# A minibinder against peptide deformylase, mutation by mutation

Our starting design is a helical minibinder of 63 residues that rests its second helix and the following loop against peptide deformylase from Eubacteriales. Every structure and binding effect here is computed, not measured.

The target: MAIRNILNKKDETLHKVCKPVIKFDDRLHTLLDDMAETLAKAEGVGLAAPQVGVLRRLVIIDPYDGTGVHELINPEILEHSEETQRVQEGCLSCPGEWGYTIRPKRVKFKAQDRNGKWYEMEVEDLFAQAVCHELDHLDGILFLEKVVEFIDPEEIQQ

The starting binder: GLSEKEEFAAYLKLMRKLVRKLAAEHGGTVDFTEKERREIRAFYHKYFGMMPLTRKMLESLAQ

Structure prediction before any mutation:
Amino acid sequence: MAIRNILNKKDETLHKVCKPVIKFDDRLHTLLDDMAETLAKAEGVGLAAPQVGVLRRLVIIDPYDGTGVHELINPEILEHSEETQRVQEGCLSCPGEWGYTIRPKRVKFKAQDRNGKWYEMEVEDLFAQAVCHELDHLDGILFLEKVVEFIDPEEIQQ
Amino acid sequence: GLSEKEEFAAYLKLMRKLVRKLAAEHGGTVDFTEKERREIRAFYHKYFGMMPLTRKMLESLAQ
Repeated sequence: MAIRNILNKKDETLHKVCKPVIKFDDRLHTLLDDMAETLAKAEGVGLAAPQVGVLRRLVIIDPYDGTGVHELINPEILEHSEETQRVQEGCLSCPGEWGYTIRPKRVKFKAQDRNGKWYEMEVEDLFAQAVCHELDHLDGILFLEKVVEFIDPEEIQQ
Repeated sequence: GLSEKEEFAAYLKLMRKLVRKLAAEHGGTVDFTEKERREIRAFYHKYFGMMPLTRKMLESLAQ
């Protein structure tokens, strides 16, 4: 397992649309393990494959709710609540930039696990926010495009 | 209720109290155990969404 470099927002890779994962093999498993180690070291909530230079549709999320790291491969949002949440958001690829976004309160998604088996989950709050954030990365969309109010870093440090 | 800015300020004060208590247990450093850091993040993300909790933030909170 190895730490991978997290690409900065200026990298053209982060603006590209990712392709589906087709092979559920040892290379995929190594990538997932590397991403989990990279996310843990960065102490983040989520990480998408394009952030580590891989243009494939997979993301990982640690919602800090005791369920551990979730692997979402070829993910698709099936439904989302009309109810929204106004939430503070940041990104490992956008250091020093934070803001409020408006995200669905709850989302239902389907995804594949590392062996290609489909599963569905309905999630809320932080997890729902993270699903929206990470899936945007797979379409080359940064949260900066979704910010409704930027946060002054000095307000965080006090 | 409180305004959004006032609620954030009150939350930040609570976080500083928690981090300072832990820092005192670690001789004034933020060299917390993995368990302590996860505890802080679980509490932190409840109110701060997807804001990262960096070492610099921990050091600032510990002051």

Along helix 2, the binder's Arg37 and Arg41 form salt bridges with target Glu43, Arg38 pairs with target Asp62, and His45 lies on a largely hydrophobic patch. In the loop, Met50 nestles among target Val45, Glu89, Gln129, Ala130 and His133, while Met51 and Pro52 meet target Trp98.

We compare each candidate with its parent, the best design so far.

## Tryptophan in place of His45

With tryptophan in place of His45, the modelled interaction gets weaker. Histidine rests against target Val45, Tyr64 and Leu126, whereas the candidate cannot be placed confidently. Perhaps the double ring is too bulky for this patch. We keep histidine.

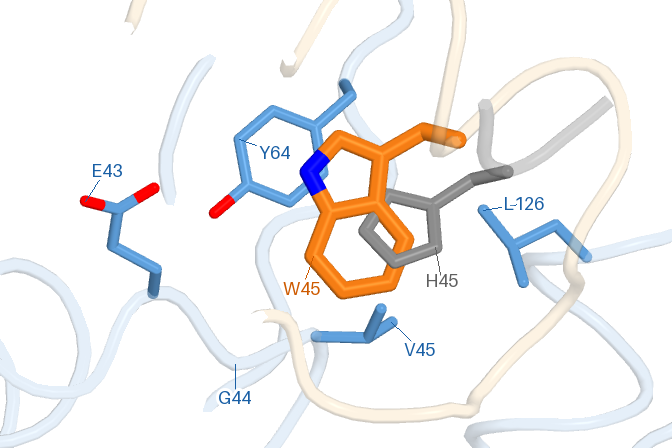
Tryptophan (orange) in place of His45 (gray), with target residues including Val45, Tyr64 and Leu126 in blue. Throughout, dashed lines are the polar contacts of just the one model drawn; the description keeps to bonds found in a majority of the models.

## Valine in place of Arg41

With valine in place of Arg41, the modelled interaction gets stronger. The salt bridge to target Glu43 goes, but valine still lies against Glu43 and Tyr64. Binder His45 trades its contact with target Leu126 for a hydrogen bond to the Glu43 backbone, and the loop gains packing against target Glu89 and Gly90. An uncharged side chain may let the binder settle better. This becomes the parent.

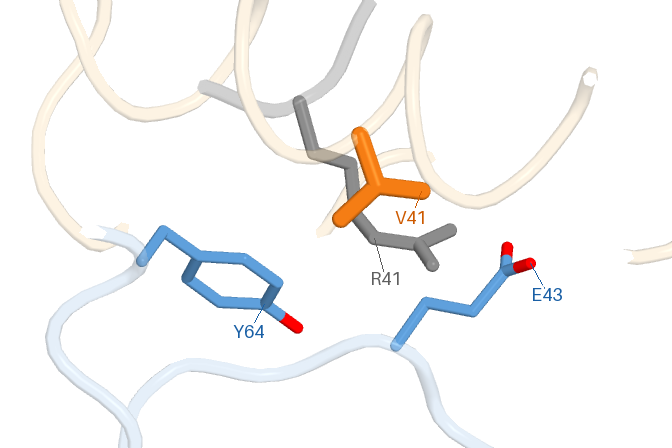
Valine in place of Arg41, beside target Glu43 and Tyr64.

## Histidine in place of Tyr47

Histidine in place of Tyr47 strengthens the modelled interaction, and we carry it forward. Tyrosine only grazes target Gln88, whereas the new residue makes a backbone hydrogen bond to it. Binder Arg16 also bonds to the backbone of target Gln157, though Met57 leaves target Trp98. The benefit may come from a small change in seating.

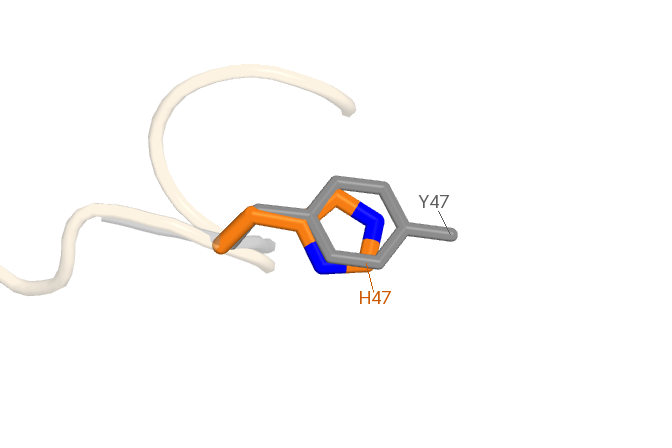
Histidine in place of Tyr47, with no target residue near enough to draw.

## Histidine in place of Met51

In the loop, histidine in place of Met51 makes the modelled interaction far weaker. Methionine touches target Gln88, Glu89, Trp98 and Ile156. Histidine keeps only Trp98, adding a hydrogen bond to it and a contact with Gly90. A rigid polar ring seems a poor substitute for a flexible nonpolar chain.

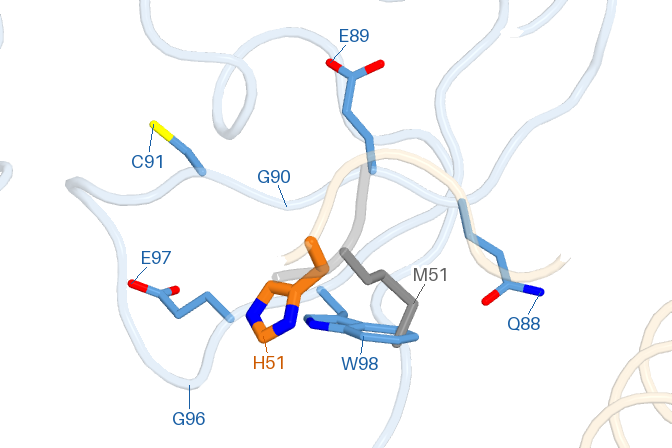
Histidine in place of Met51, near target Gln88, Glu89, Gly90 and Trp98.

## Phenylalanine in place of Met51

Put phenylalanine in place of Met51, and the modelled interaction is again much weaker. The ring reaches target Gln88, Trp98 and Ile156 but misses Glu89, and binder Glu4 comes off target Tyr100. Being hydrophobic is apparently not enough.

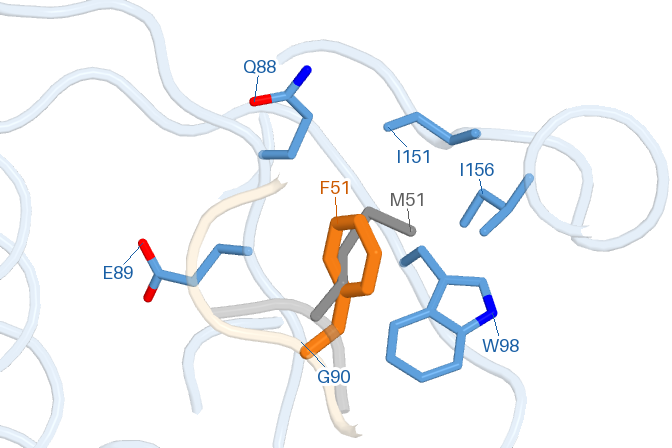
Phenylalanine in place of Met51, with target Gln88, Glu89, Trp98 and Ile156.

## Asparagine in place of Phe48

Asparagine in place of Phe48 weakens the modelled interaction sharply, leaving no reliable pose. Phenylalanine hardly meets target Gln88, so direct contacts don't explain this. Its ring may support the binder's own structure just before the loop.

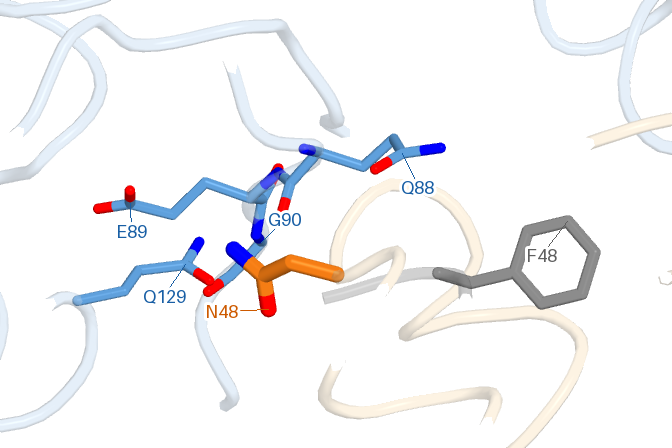
Asparagine in place of Phe48, laid onto the parent's pose near target Gln88, Glu89, Gly90 and Gln129.

## Phenylalanine in place of Met50

With phenylalanine in place of Met50, we get a far weaker modelled interaction. Methionine occupies the pocket around target Val45, Ala130 and His133, while its backbone hydrogen-bonds to those of Gln88 and Gly90. The candidate's placement is uncertain, suggesting that a stiff ring fits poorly.

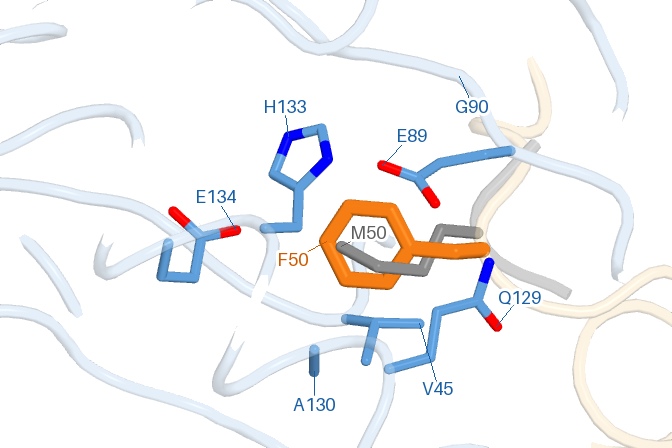
Phenylalanine in place of Met50, among target Val45, Glu89, Gln129, Ala130 and His133.

## Threonine in place of Phe48

Threonine in place of Phe48 leaves the modelled interaction much weaker. Either residue merely brushes target Gln88. Elsewhere, binder Met57 gains packing against target Trp98, and Arg37 loses packing against target Glu43. Both smaller, polar replacements fare badly, which fits a structural role for phenylalanine.

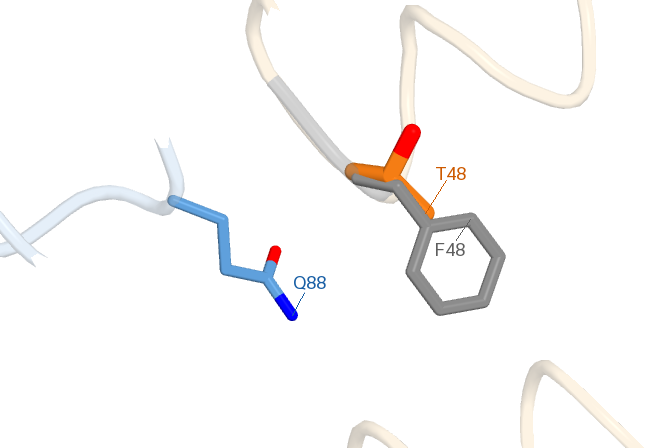
Threonine in place of Phe48, beside target Gln88.

## Glutamine in place of Met51

When we try glutamine in place of Met51, the modelled interaction weakens. Glutamine stays against target Gln88 and Trp98, even hydrogen-bonding to Gln88, but loses Glu89 and Ile156. Its length resembles methionine's, so the polar tip is probably the difficulty.

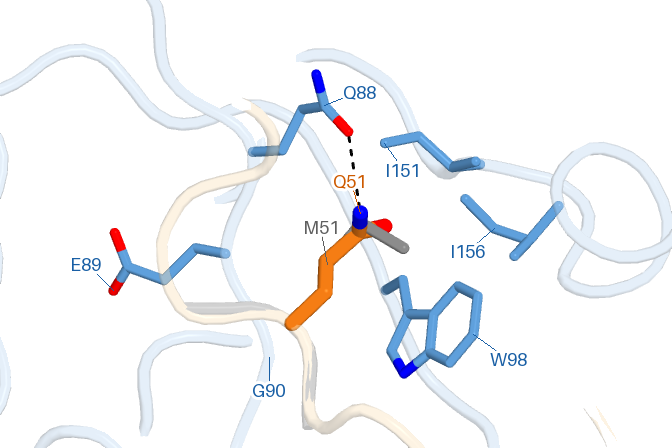
Glutamine in place of Met51, near target Gln88, Glu89, Trp98 and Ile156.

## Phenylalanine in place of Leu61

On helix 3, phenylalanine in place of Leu61 gives a stronger modelled interaction and a new parent. Neither residue touches the target consistently, so the contacts offer no explanation. Better packing within the binder is one possibility.

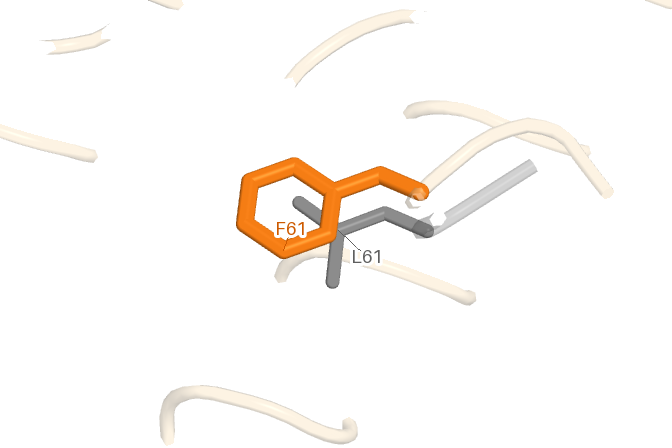
Phenylalanine in place of Leu61, with no target residue close enough to show.

## Glutamine in place of Ser60

Next door, glutamine in place of Ser60 leaves the modelled interaction about the same. Serine has no lasting target contact in this parent, and the longer glutamine only skims target Gln157. Serine stays.

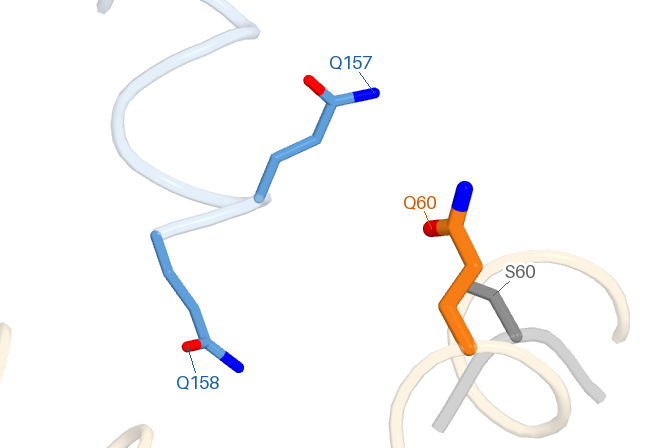
Glutamine in place of Ser60, near target Gln157 and Gln158.

## Tyrosine in place of Val41

With tyrosine in place of Val41, the modelled interaction is essentially unchanged. Tyrosine retains the packing against target Glu43 and Tyr64 and adds a hydrogen bond to Glu43. However, binder His45 loses its bond to that residue's backbone, Ala42 leaves target Tyr64, and Met51 leaves target Glu89. Gains and losses may cancel, and we keep valine.

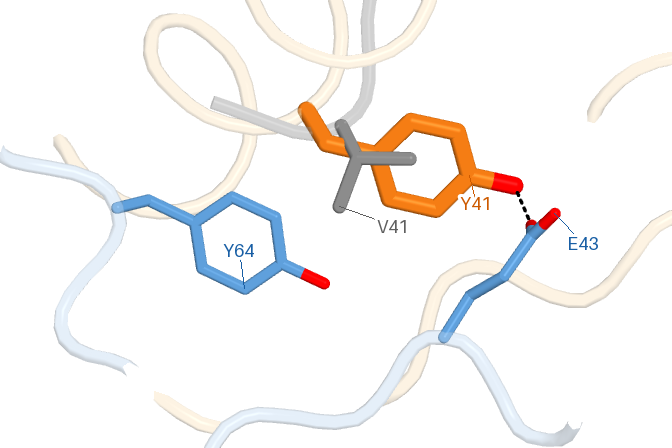
Tyrosine in place of Val41, beside target Glu43 and Tyr64.

## Alanine in place of Arg38

Alanine in place of Arg38 weakens the modelled interaction. Arginine forms a salt bridge with target Asp62 and leans on Tyr64. Alanine holds neither, and binder Ala42 loses Tyr64 too. Charge and reach probably both help, though this mutation cannot separate them.

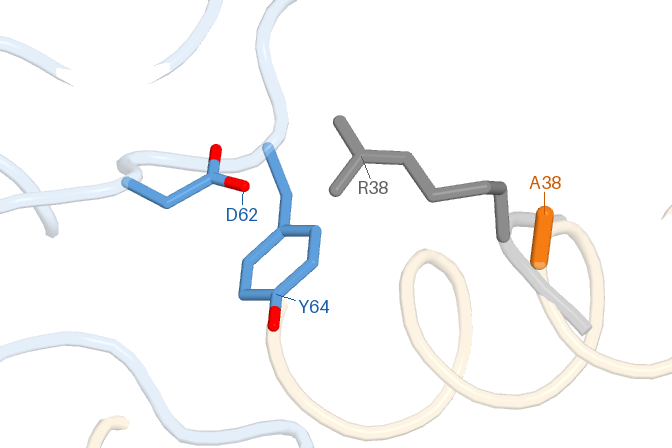
Alanine in place of Arg38, with target Asp62 and Tyr64.

## Phenylalanine in place of Met51, alongside Phe61

On the current parent, phenylalanine in place of Met51 makes the modelled interaction far weaker. This time the ring keeps target Trp98 and Ile156 but loses both Gln88 and Glu89, while binder Pro52 slips off target Cys91. Phe61 does not rescue the mutation.

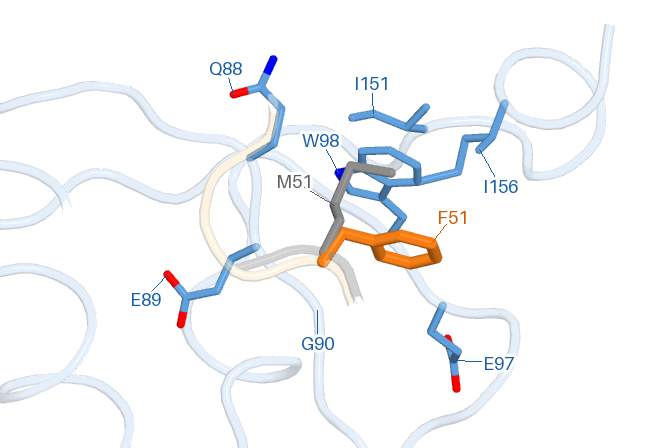
Phenylalanine in place of Met51, among target Gln88, Glu89, Trp98 and Ile156.

## Alanine in place of Met51

Alanine in place of Met51 yields a weaker modelled interaction. Of methionine's partners, only target Trp98 remains. Binder His47 loses its bond to target Gln88, and Pro52 shifts from target Cys91 and Leu92 to Trp98. New packing by binder Phe48 and Met57 apparently cannot make up for the shortened chain.

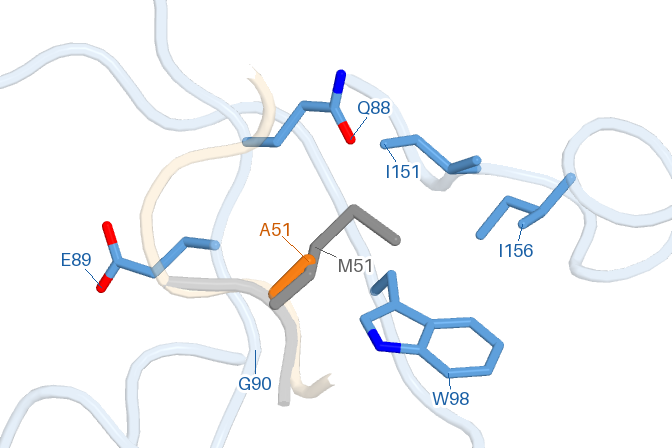
Alanine in place of Met51, near target Gln88, Glu89, Trp98 and Ile156.

## Arginine in place of Met50

Put arginine in place of Met50, and the modelled interaction weakens greatly. Arginine loses target Ala130, yet keeps the backbone pairing and adds a salt bridge to target Glu134, plus hydrogen bonds to His133 and the Gly46 and Gly90 backbones. Burying its charge may cost more than those bonds repay.

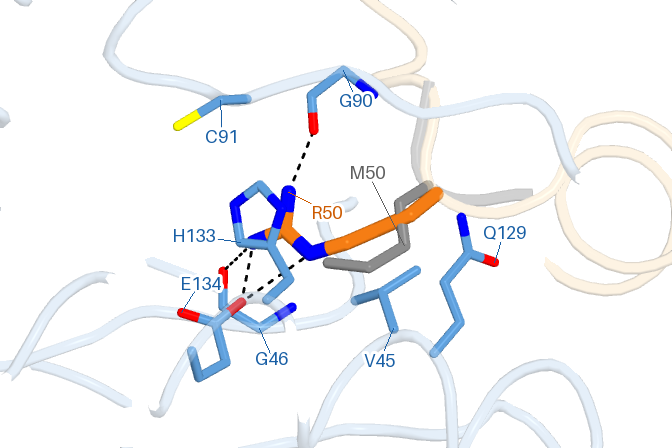
Arginine in place of Met50, among target Gly46, Gly90, His133 and Glu134.

## Tyrosine in place of Met50

Tyrosine in place of Met50 also produces a much weaker modelled interaction. It retains methionine's partners and hydrogen-bonds to target Glu134 and the Gly46 backbone, while binder Glu4 loses packing against target Arg86. These contacts hardly explain the drop, but the ring may strain the fit.

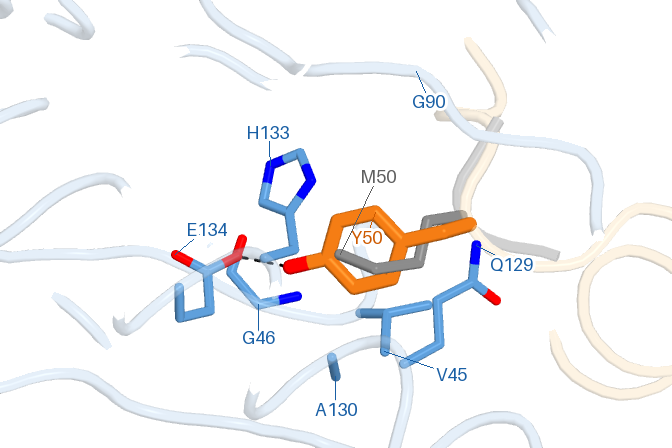
Tyrosine in place of Met50, with target Val45, Gly46, His133 and Glu134.

## Glutamine in place of Arg20

On helix 1, glutamine in place of Arg20 makes little difference to the modelled interaction. Neither residue steadily engages the target. Binder Lys5 loses its salt bridge to target Glu155 at no evident cost, and the parent stands.

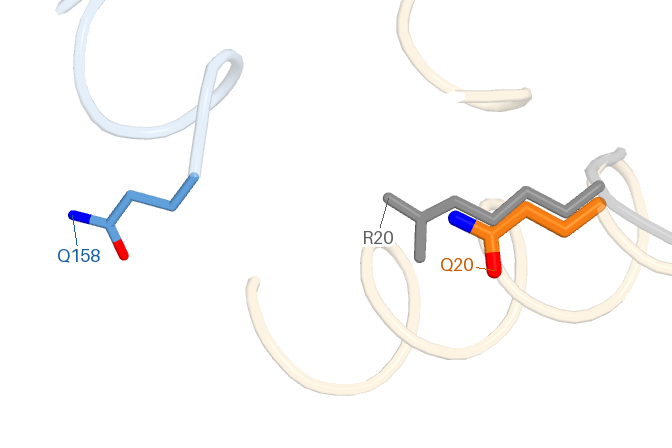
Glutamine in place of Arg20, near target Gln158.

## Leucine in place of Met51

With leucine in place of Met51, the modelled interaction holds roughly level. Leucine loses target Ile156 but, unlike the other replacements, keeps Gln88, Glu89 and Trp98 together. Among other shifts, binder Pro52 moves from target Cys91 and Leu92 to Trp98. A medium-sized aliphatic chain seems sufficient, although we retain methionine.

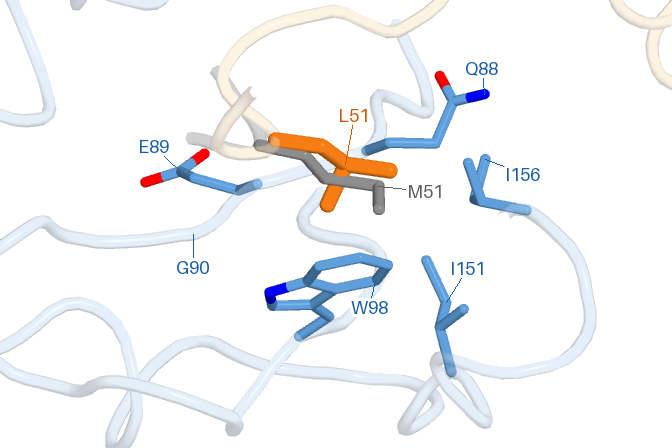
Leucine in place of Met51, beside target Gln88, Glu89, Trp98 and Ile156.

## Val41, His47 and Phe61 together

The best design carries valine in place of Arg41, histidine in place of Tyr47 and phenylalanine in place of Leu61. Its modelled interaction is far stronger than the starting design's, and its interface is confidently predicted.

Its sequence: GLSEKEEFAAYLKLMRKLVRKLAAEHGGTVDFTEKERREIVAFYHKHFGMMPLTRKMLESFAQ

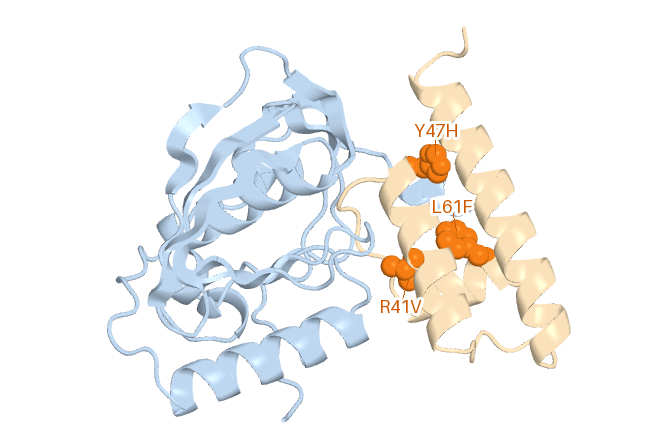
The whole final complex, with the target pale blue, the binder pale orange and the mutated side chains as orange spheres.

So what does this target want? The predictions favor flexible, nonpolar side chains in the binder's loop: methionine at 50, in the pocket by target Val45 and His133, and methionine or leucine at 51, spanning target Gln88, Glu89 and Trp98.

On helix 2, they favor Arg38 facing target Asp62, uncharged valine or tyrosine at 41 against target Glu43 and Tyr64, and histidines at 45 and 47. They also prefer phenylalanine at 48 and 61, possibly to support the fold.

They argue against rings or polar groups at binder positions 50 and 51, alanine at 38 or 51, tryptophan at 45 and small polar residues at 48. In the loop especially, a good nonpolar fit appears to be worth more than extra hydrogen bonds.